The binding site on UPF0201 protein B6U94_00490 from Thermoprotei poses a problem of mixed chemistry. Hydrophobic side chains on its helices and loops lie among charged and polar ones, so a binder must cover the nonpolar surface without depriving the polar groups of water or a partner.

Target sequence: MKIKVRAIIYPTEDEERVIKCINNFFNLENIEVKKVGEQKVVIGTSMGHRALEKLYHALRREKVLDAARQYIKRGKSERSVVFYLNKQVAYVGRLSFASFEFGESPLGAIVVEIETSEPNKLIRWLTPRTKDGKPIEKVKPPDDP

Starting minibinder, 73 residues: SDEEKRREAYKRQIYFIASMFLRTVKSKDVSKEEAYRMLEYFFEVAIEAAKESGDPELVRELRRLFNERKKRL

Modelled complex:
Amino acid sequence: MKIKVRAIIYPTEDEERVIKCINNFFNLENIEVKKVGEQKVVIGTSMGHRALEKLYHALRREKVLDAARQYIKRGKSERSVVFYLNKQVAYVGRLSFASFEFGESPLGAIVVEIETSEPNKLIRWLTPRTKDGKPIEKVKPPDDP
Amino acid sequence: SDEEKRREAYKRQIYFIASMFLRTVKSKDVSKEEAYRMLEYFFEVAIEAAKESGDPELVRELRRLFNERKKRL
Repeated sequence: MKIKVRAIIYPTEDEERVIKCINNFFNLENIEVKKVGEQKVVIGTSMGHRALEKLYHALRREKVLDAARQYIKRGKSERSVVFYLNKQVAYVGRLSFASFEFGESPLGAIVVEIETSEPNKLIRWLTPRTKDGKPIEKVKPPDDP
Repeated sequence: SDEEKRREAYKRQIYFIASMFLRTVKSKDVSKEEAYRMLEYFFEVAIEAAKESGDPELVRELRRLFNERKKRL
């Protein structure tokens, strides 16, 4: 599976803070800052599910599996999953999902794009259904390259 | 006008921050320190942007709003 995480860096926003927001929840092999027109963007990329291990544990620590599942399912396609995290909440090490890149996160959301041949297995691995606050299953992550 | 567009953006940002902050405090078990750091992050970016745009009235309004929200933590 291929993971891409990106976030806009607004004028007067500290680049290091945006990178910290991403690193709090992702293990990315490559992180770069690119300029697209007048806008700076942090782009991180990685291969394999290890990139998502911080997020996996954070979802359980904060006990937000049911809510996260709904957000992540909304962004599912045949070969990908797309979802959004509030950037300022991520900065302090907490999780809050947004429905869109803009509007809910005042400085833009962290955009998470995951390419996989097994998007349903990804959802079941990251955000299994729960009963009494506990996951009802424990599946392995997708193993596509 | 460009000034009217800036003031509308300012009002929308203030409203959004107030809504996000209230939701964060009510629905999440965030600490006082976590809430402060989220608030500070946004206001530092917004205040510096207002300074760079040369809008001292907006700078004063943003500082006033930051201090008001900070006291409610």

All structures and binding effects described here come from computation, and none has been measured.

The starting design engages mainly through helix 2. Binder Glu34 and Glu44 form salt bridges with target Arg94 and Arg17, while binder Met38, Tyr41, Phe42 and Val45 cover the surface between them. Each variant carries one or more substitutions in the binder and is compared with the template, the best design up to that point.

## Variant 1: A49K

Note on A49K: predicted binding goes down sharply. Binder Ala49, in helix 2, only grazes target Thr12, and with lysine there the complex cannot be placed reliably. A long, charged side chain may not fit so near this target loop. The template is unchanged.

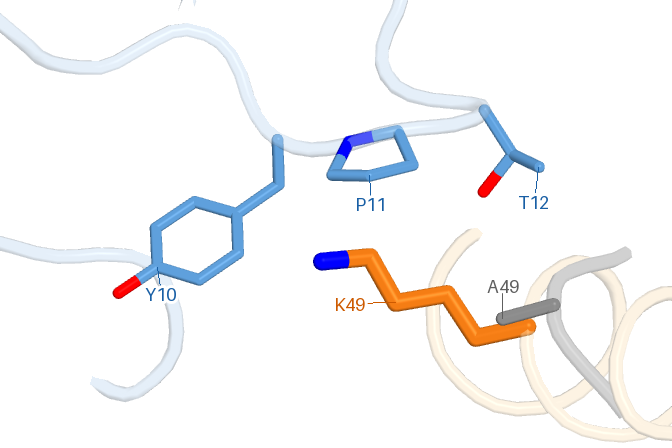
A49K overlaid on the template's pose near target Tyr10, Pro11 and Thr12, with the old side chain gray, the new one orange and target residues blue. The close-ups each come from a single predicted structure, whose polar contacts are dashed; the discussion ignores those that don't recur across predictions.

## Variant 2: F16R

F16R, compared with the template, is predicted to preserve affinity for the target. Binder Phe16, in helix 1, brushes target Gly103, and arginine makes no lasting contact. The ring apparently contributes little in this pose. With nothing gained, Phe16 stays.

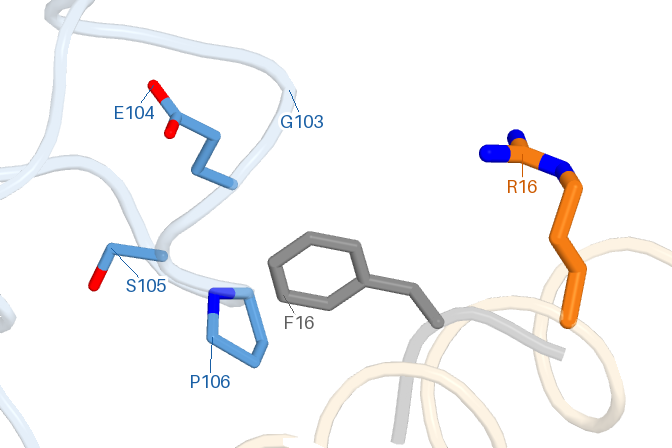
F16R beside target Gly103, Glu104, Ser105 and Pro106.

## Variant 3: F42N

By the model's reckoning, the F42N variant is a stronger binder than the template. Binder Phe42, in helix 2, rests against target Pro106 and Leu107, whereas asparagine touches these and Gln88 only lightly. Elsewhere, binder Ile17 gains packing on target Tyr10 and Leu107, and binder Val45 on target Tyr10. Removing the bulky ring may let both helices settle against the target. F42N enters the template.

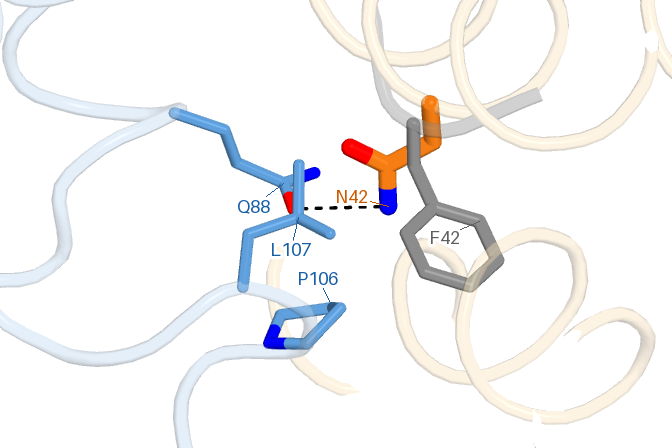
F42N with target Gln88, Pro106 and Leu107.

## Variant 4: A46F

Note on A46F: computed binding falls steeply. Binder Ala46, in helix 2, has no persistent target contact, and the phenylalanine variant has no dependable pose. The likely cause is too little room for a ring, either against the target or within the binder. Ala46 is retained.

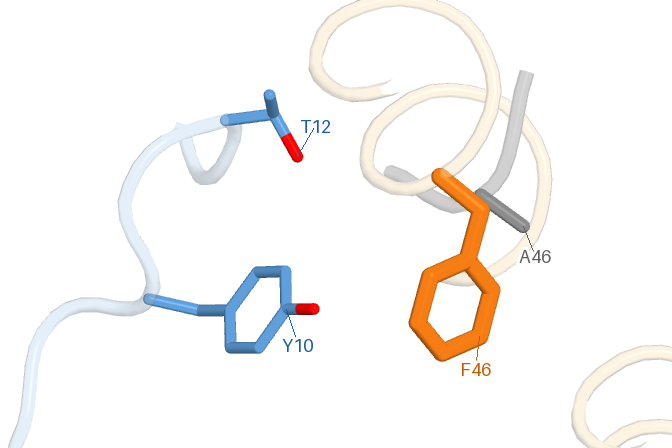
A46F overlaid on the template's pose near target Tyr10 and Thr12.

## Variant 5: E34Y

E34Y is predicted to reduce affinity greatly relative to the template. Binder Glu34, in helix 2, lies against target Val92 and Arg94 and forms a salt bridge with the arginine. Tyrosine is bulkier and uncharged, and no convincing complex emerges. The charge pair may anchor this end of the helix, and the template keeps it.

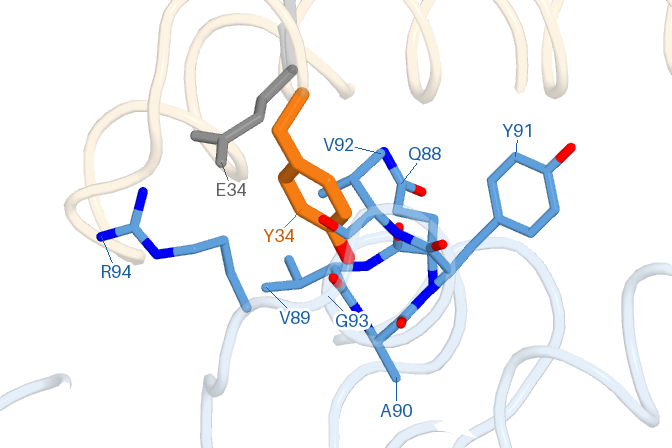
E34Y overlaid on the template's pose, with the target segment from Gln88 to Arg94.

## Variant 6: E34Y+E48S

By the model's reckoning, E34Y+E48S is a much weaker binder than the template. Besides removing the salt bridge to target Arg94, it shortens binder Glu48, a helix 2 residue that leans on target Thr12. The pose is again uncertain. E34Y alone has this effect, so serine evidently offers no rescue, and neither substitution is kept.

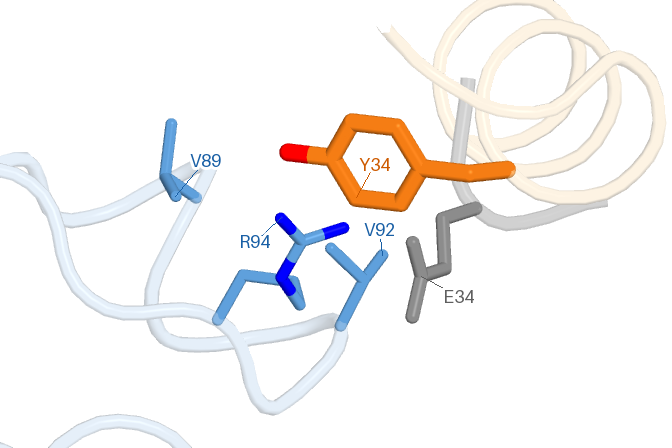
The E34Y substitution of this pair, with target Val89, Val92 and Arg94.

## Variant 7: V45P

Note on V45P: predicted binding goes up. Binder Val45, in helix 2, packs against target Tyr10, Thr12, Glu13 and Leu107, and its backbone hydrogen-bonds to Thr12. Proline gives up that bond and sits against target Glu13, Asp14 and Arg17.

Helix 1 rearranges its contacts too. Binder Tyr10 meets target Pro11 and Thr12, and binder Gln13 hydrogen-bonds to the backbone of target Pro106. Binder Ile17, Met20 and Lys28 lose their respective contacts with target Tyr10, Glu104 and the Leu95 backbone. Proline usually disturbs a helix, but here its rigid ring may favor a better seating of the whole binder. V45P is carried forward.

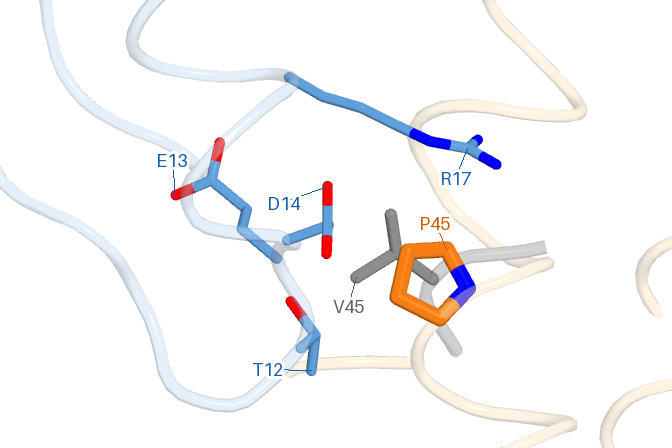
V45P with target Thr12, Glu13, Asp14 and Arg17, the earlier binder overlaid on the new pose.

## Variant 8: F21Y

F21Y, compared with the template, is expected to reduce affinity substantially. Neither ring at this helix 1 position makes steady contact with the target, yet binder Gln13, Phe16 and Ile17 all lose their hold on target Pro106. The effect appears indirect: the added hydroxyl may disturb the binder's own packing and displace helix 1. Phe21 remains.

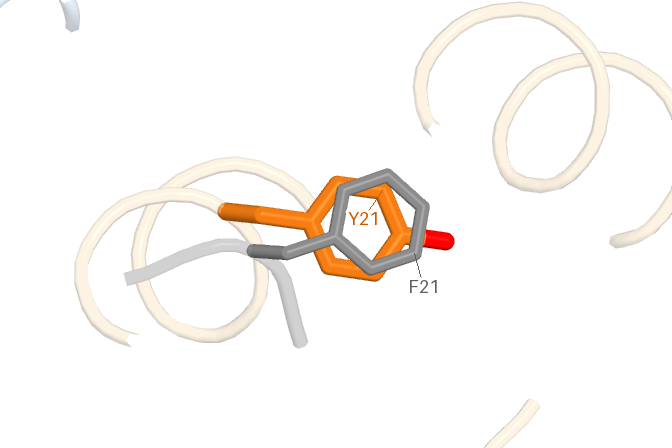
F21Y, with no target residue near enough to be drawn.

## Variant 9: D29R+E57R

The model rates D29R+E57R a weaker binder than the template. Binder Asp29, in the loop after helix 1, hydrogen-bonds through its backbone to target Arg94, which the new arginine barely reaches. Binder position 57, in helix 3, has no stable contact in either form. Repulsion from target Arg94 is plausible, although the two charge reversals cannot be separated. Both are dropped.

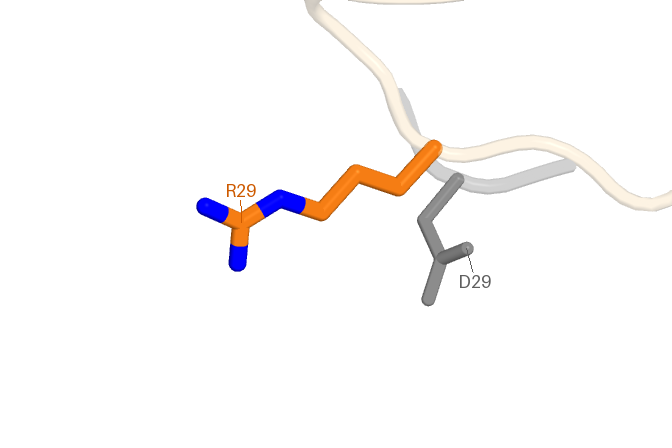
The D29R substitution, with no target residue within drawing range.

## Variant 10: I17S

Note on I17S: modelled binding drops markedly. Binder Ile17, in helix 1, packs against target Pro106 and Leu107, while serine merely skims these and Gln88. Binder Gln13 and Met20 pick up contacts with target Leu107 and Glu104, and binder Lys28 trades target Val89 and Ser96 for the Leu95 backbone. These adjustments seem unable to replace the hydrophobic cover of isoleucine, which is retained.

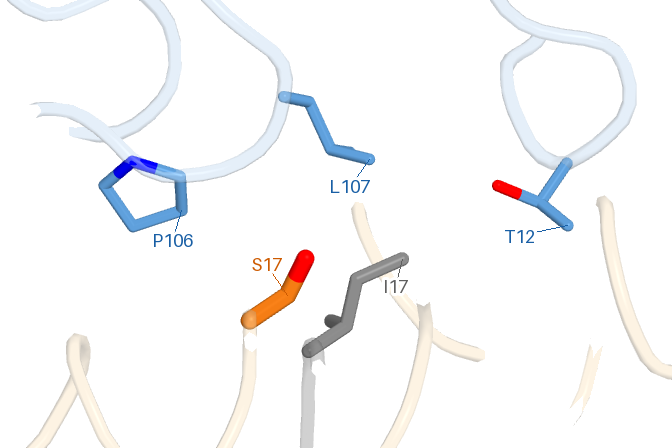
I17S with target Thr12, Pro106 and Leu107.

## Variant 11: Y41V

Y41V is predicted to leave affinity far below that of the template. Binder Tyr41, in helix 2, hydrogen-bonds to target Glu13 and packs against it and target Arg17, Cys21, Tyr91 and Leu107. With valine, no reliable pose is found. Tyrosine probably suits this mixed pocket because its ring fills the space while its hydroxyl satisfies a carboxylate, and valine can do neither. Tyr41 stays.

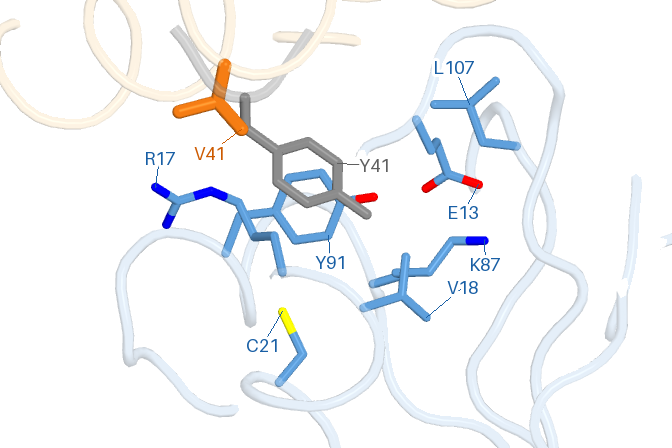
Y41V among target Glu13, Arg17, Val18, Cys21, Lys87, Tyr91 and Leu107.

## Variant 12: E34V

By the model's reckoning, E34V binds far more weakly than the template. Valine loses the salt bridge and scarcely touches target Val92 and Arg94. The backbone hydrogen bonds from binder Lys28 and Asp29 to target Arg94 also disappear, as does that from binder Glu40 to target Arg17, although binder Tyr41 gains target Gln88. Since a small neutral residue is disfavored like a large one, the missing charge is the likelier cause. Glu34 is kept.

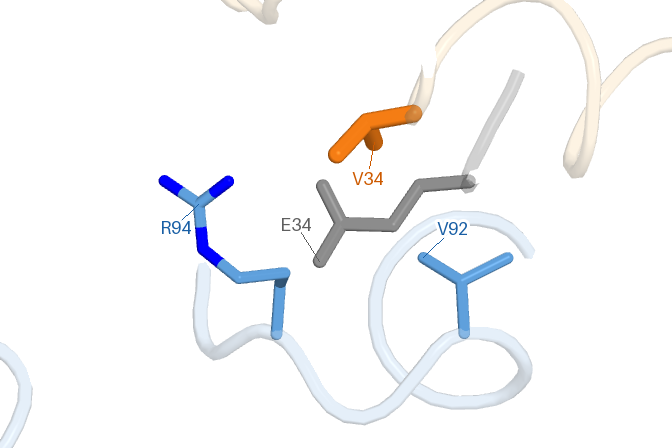
E34V beside target Val92 and Arg94.

## Variant 13: M38I+N42D

Note on M38I+N42D: predicted binding rises. Both positions lie in helix 2 and keep their partners. Binder Ile38 covers target Gln88, Val89 and Val92 as methionine does, and binder Asp42 maintains the hydrogen bond that Asn42 now makes to target Gln88. Binder Lys28 loses its backbone bond to target Arg94.

The contacts do not explain the gain. A less flexible hydrophobe or a charged hydrogen-bond acceptor could each help, but neither is tested alone. Both enter the template.

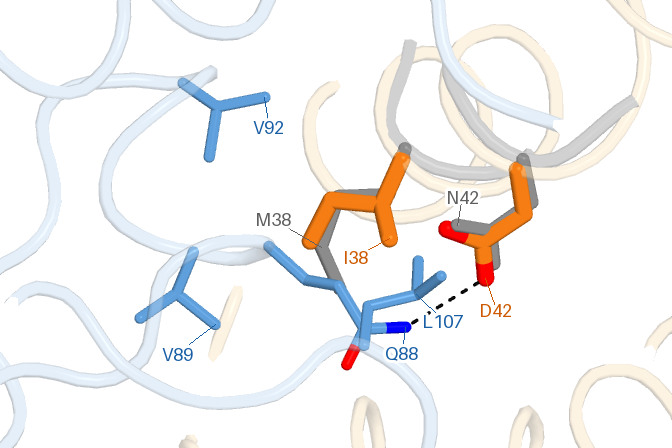
M38I+N42D with target Gln88, Val89, Val92 and Leu107.

## Variant 14: E44M+A46Y

E44M+A46Y, compared with the template, is predicted to reduce affinity severely. In helix 2, methionine abolishes the salt bridge from binder Glu44 to target Arg17, while tyrosine presses on target Thr12, which Ala46 only brushes. Binder Ile14, Glu40 and Pro45 lose contacts with target Thr12, Arg17 and Glu13, respectively. Crowding at position 46 would agree with A46F, but the lost charge pair may matter as well. The pair is discarded.

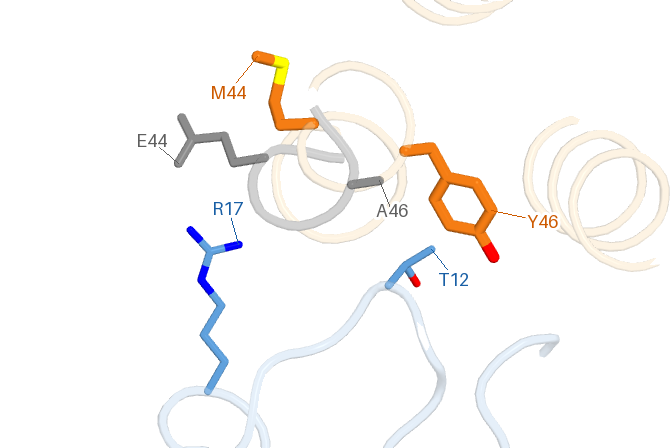
E44M+A46Y with target Thr12 and Arg17.

## Variant 15: E52R

By the model's reckoning, E52R is about as good a binder as the template. Binder Glu52, in helix 2, rests on target Thr12 in the starting design, but neither it nor arginine holds a contact now. This probably explains why reversing the charge matters little. The template is unchanged.

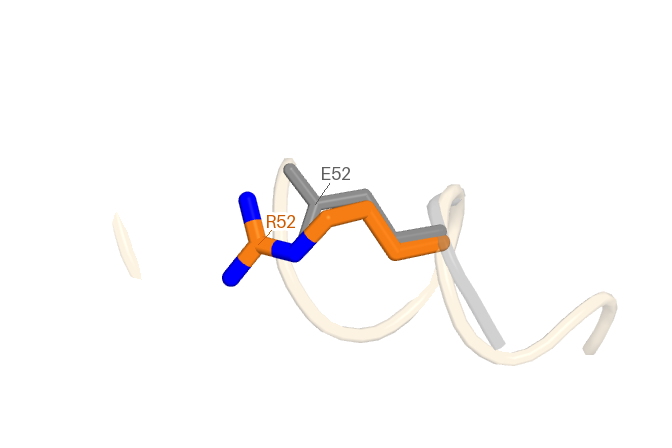
E52R, with no target residue close enough to appear.

## Variant 16: E48K

Note on E48K: computed binding stays put. Binder Glu48 has also left target Thr12, and lysine finds no partner. Binder Pro45 loses its packing on target Arg17 at no evident cost. This part of helix 2 seems tolerant of either charge, and Glu48 stays.

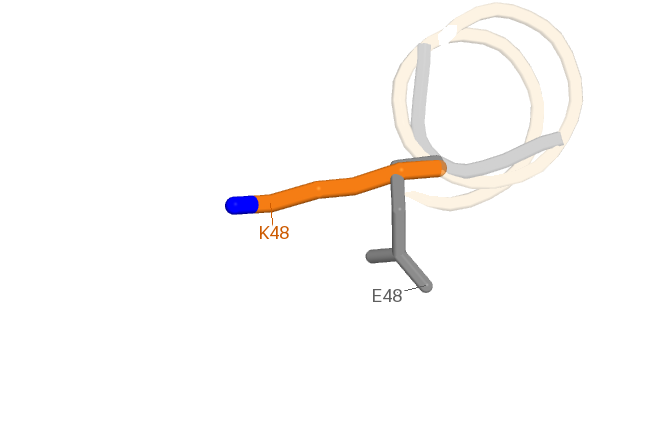
E48K, shown without target residues because none lies nearby.

## Variant 17: I17S

I17S, applied to the updated template, is predicted to reduce affinity, though less severely than before. Binder Ile17 now spans target Thr12, Pro106 and Leu107, and serine retains only Pro106. Binder Gln13 and Ala46 gain packing on target Leu107 and Thr12, while binder Pro45 loses target Arg17. The repeated decline suggests a need for nonpolar bulk here, and Ile17 is kept.

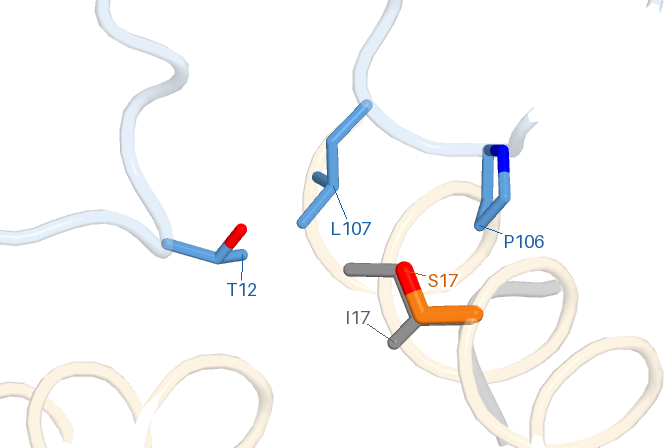
I17S in the updated template, with target Thr12, Pro106 and Leu107.

## Variant 18: D29N+E34I

The model rates D29N+E34I a far weaker binder than the template. Binder Asn29 lacks the backbone hydrogen bond to target Arg94, and binder Ile34 packs on target Val92 but leaves Arg94 altogether. Binder Ile38 also loses target Val89, and binder Glu40 its bond to target Arg17. The result matches the other replacements of Glu34, although D29N may contribute. Neither is adopted.

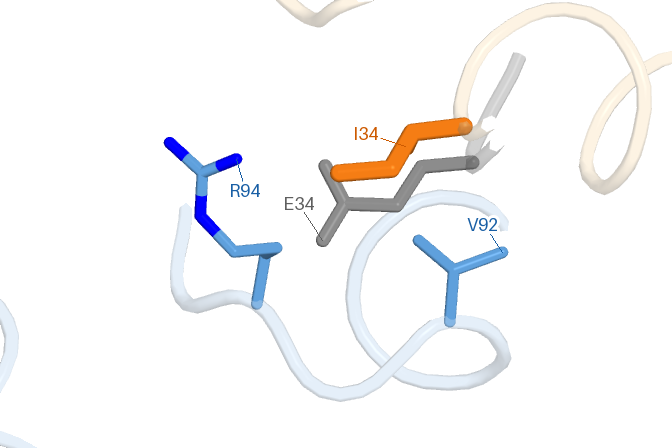
The E34I substitution of this pair, with target Val92 and Arg94.

## The resulting design

Variant 13 is the best design overall. It differs from the start by M38I+F42D+V45P, has a confidently modelled interface, and is predicted to bind far more strongly.

Final sequence: SDEEKRREAYKRQIYFIASMFLRTVKSKDVSKEEAYRILEYDFEPAIEAAKESGDPELVRELRRLFNERKKRL

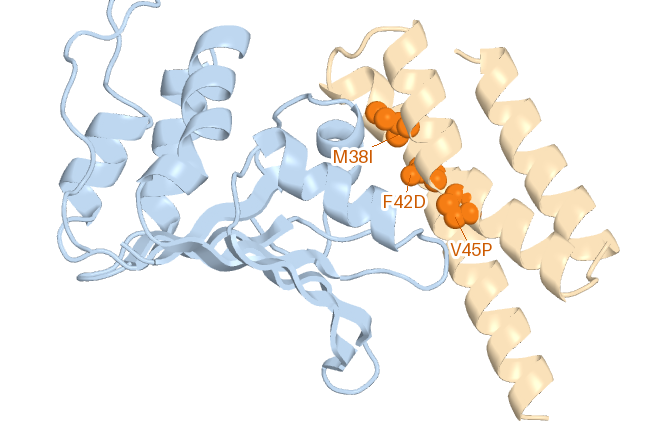
The final complex, with the target pale blue, the binder pale orange and the side chains that differ from the start as orange spheres.

## What the target asks of a binder

The predictions favor a helix 2 that pairs each part of the site with matching chemistry. Binder position 34 needs an acid for target Arg94, and position 41 a large aromatic with a hydroxyl for the pocket around target Glu13, Cys21 and Tyr91. A hydrophobe at binder position 38 covers target Val89 and Val92, a small polar residue at 42 bonds to target Gln88, and proline is preferred to valine at 45. Binder Asp29 and Glu44 face target Arg94 and Arg17 and seem worth keeping, though neither is changed in isolation.

On helix 1, the predictions favor a branched hydrophobe at binder position 17 against target Pro106 and Leu107, with binder Gln13 bonding to the backbone of that loop. Binder positions 16, 48 and 52 tolerate the positive residues tried, without benefit. The changes to avoid are neutral residues at binder position 34, small ones at 17 or 41, aromatic rings at 46, lysine at 49, and tyrosine at 21, which appears to weaken predicted binding without directly touching the target.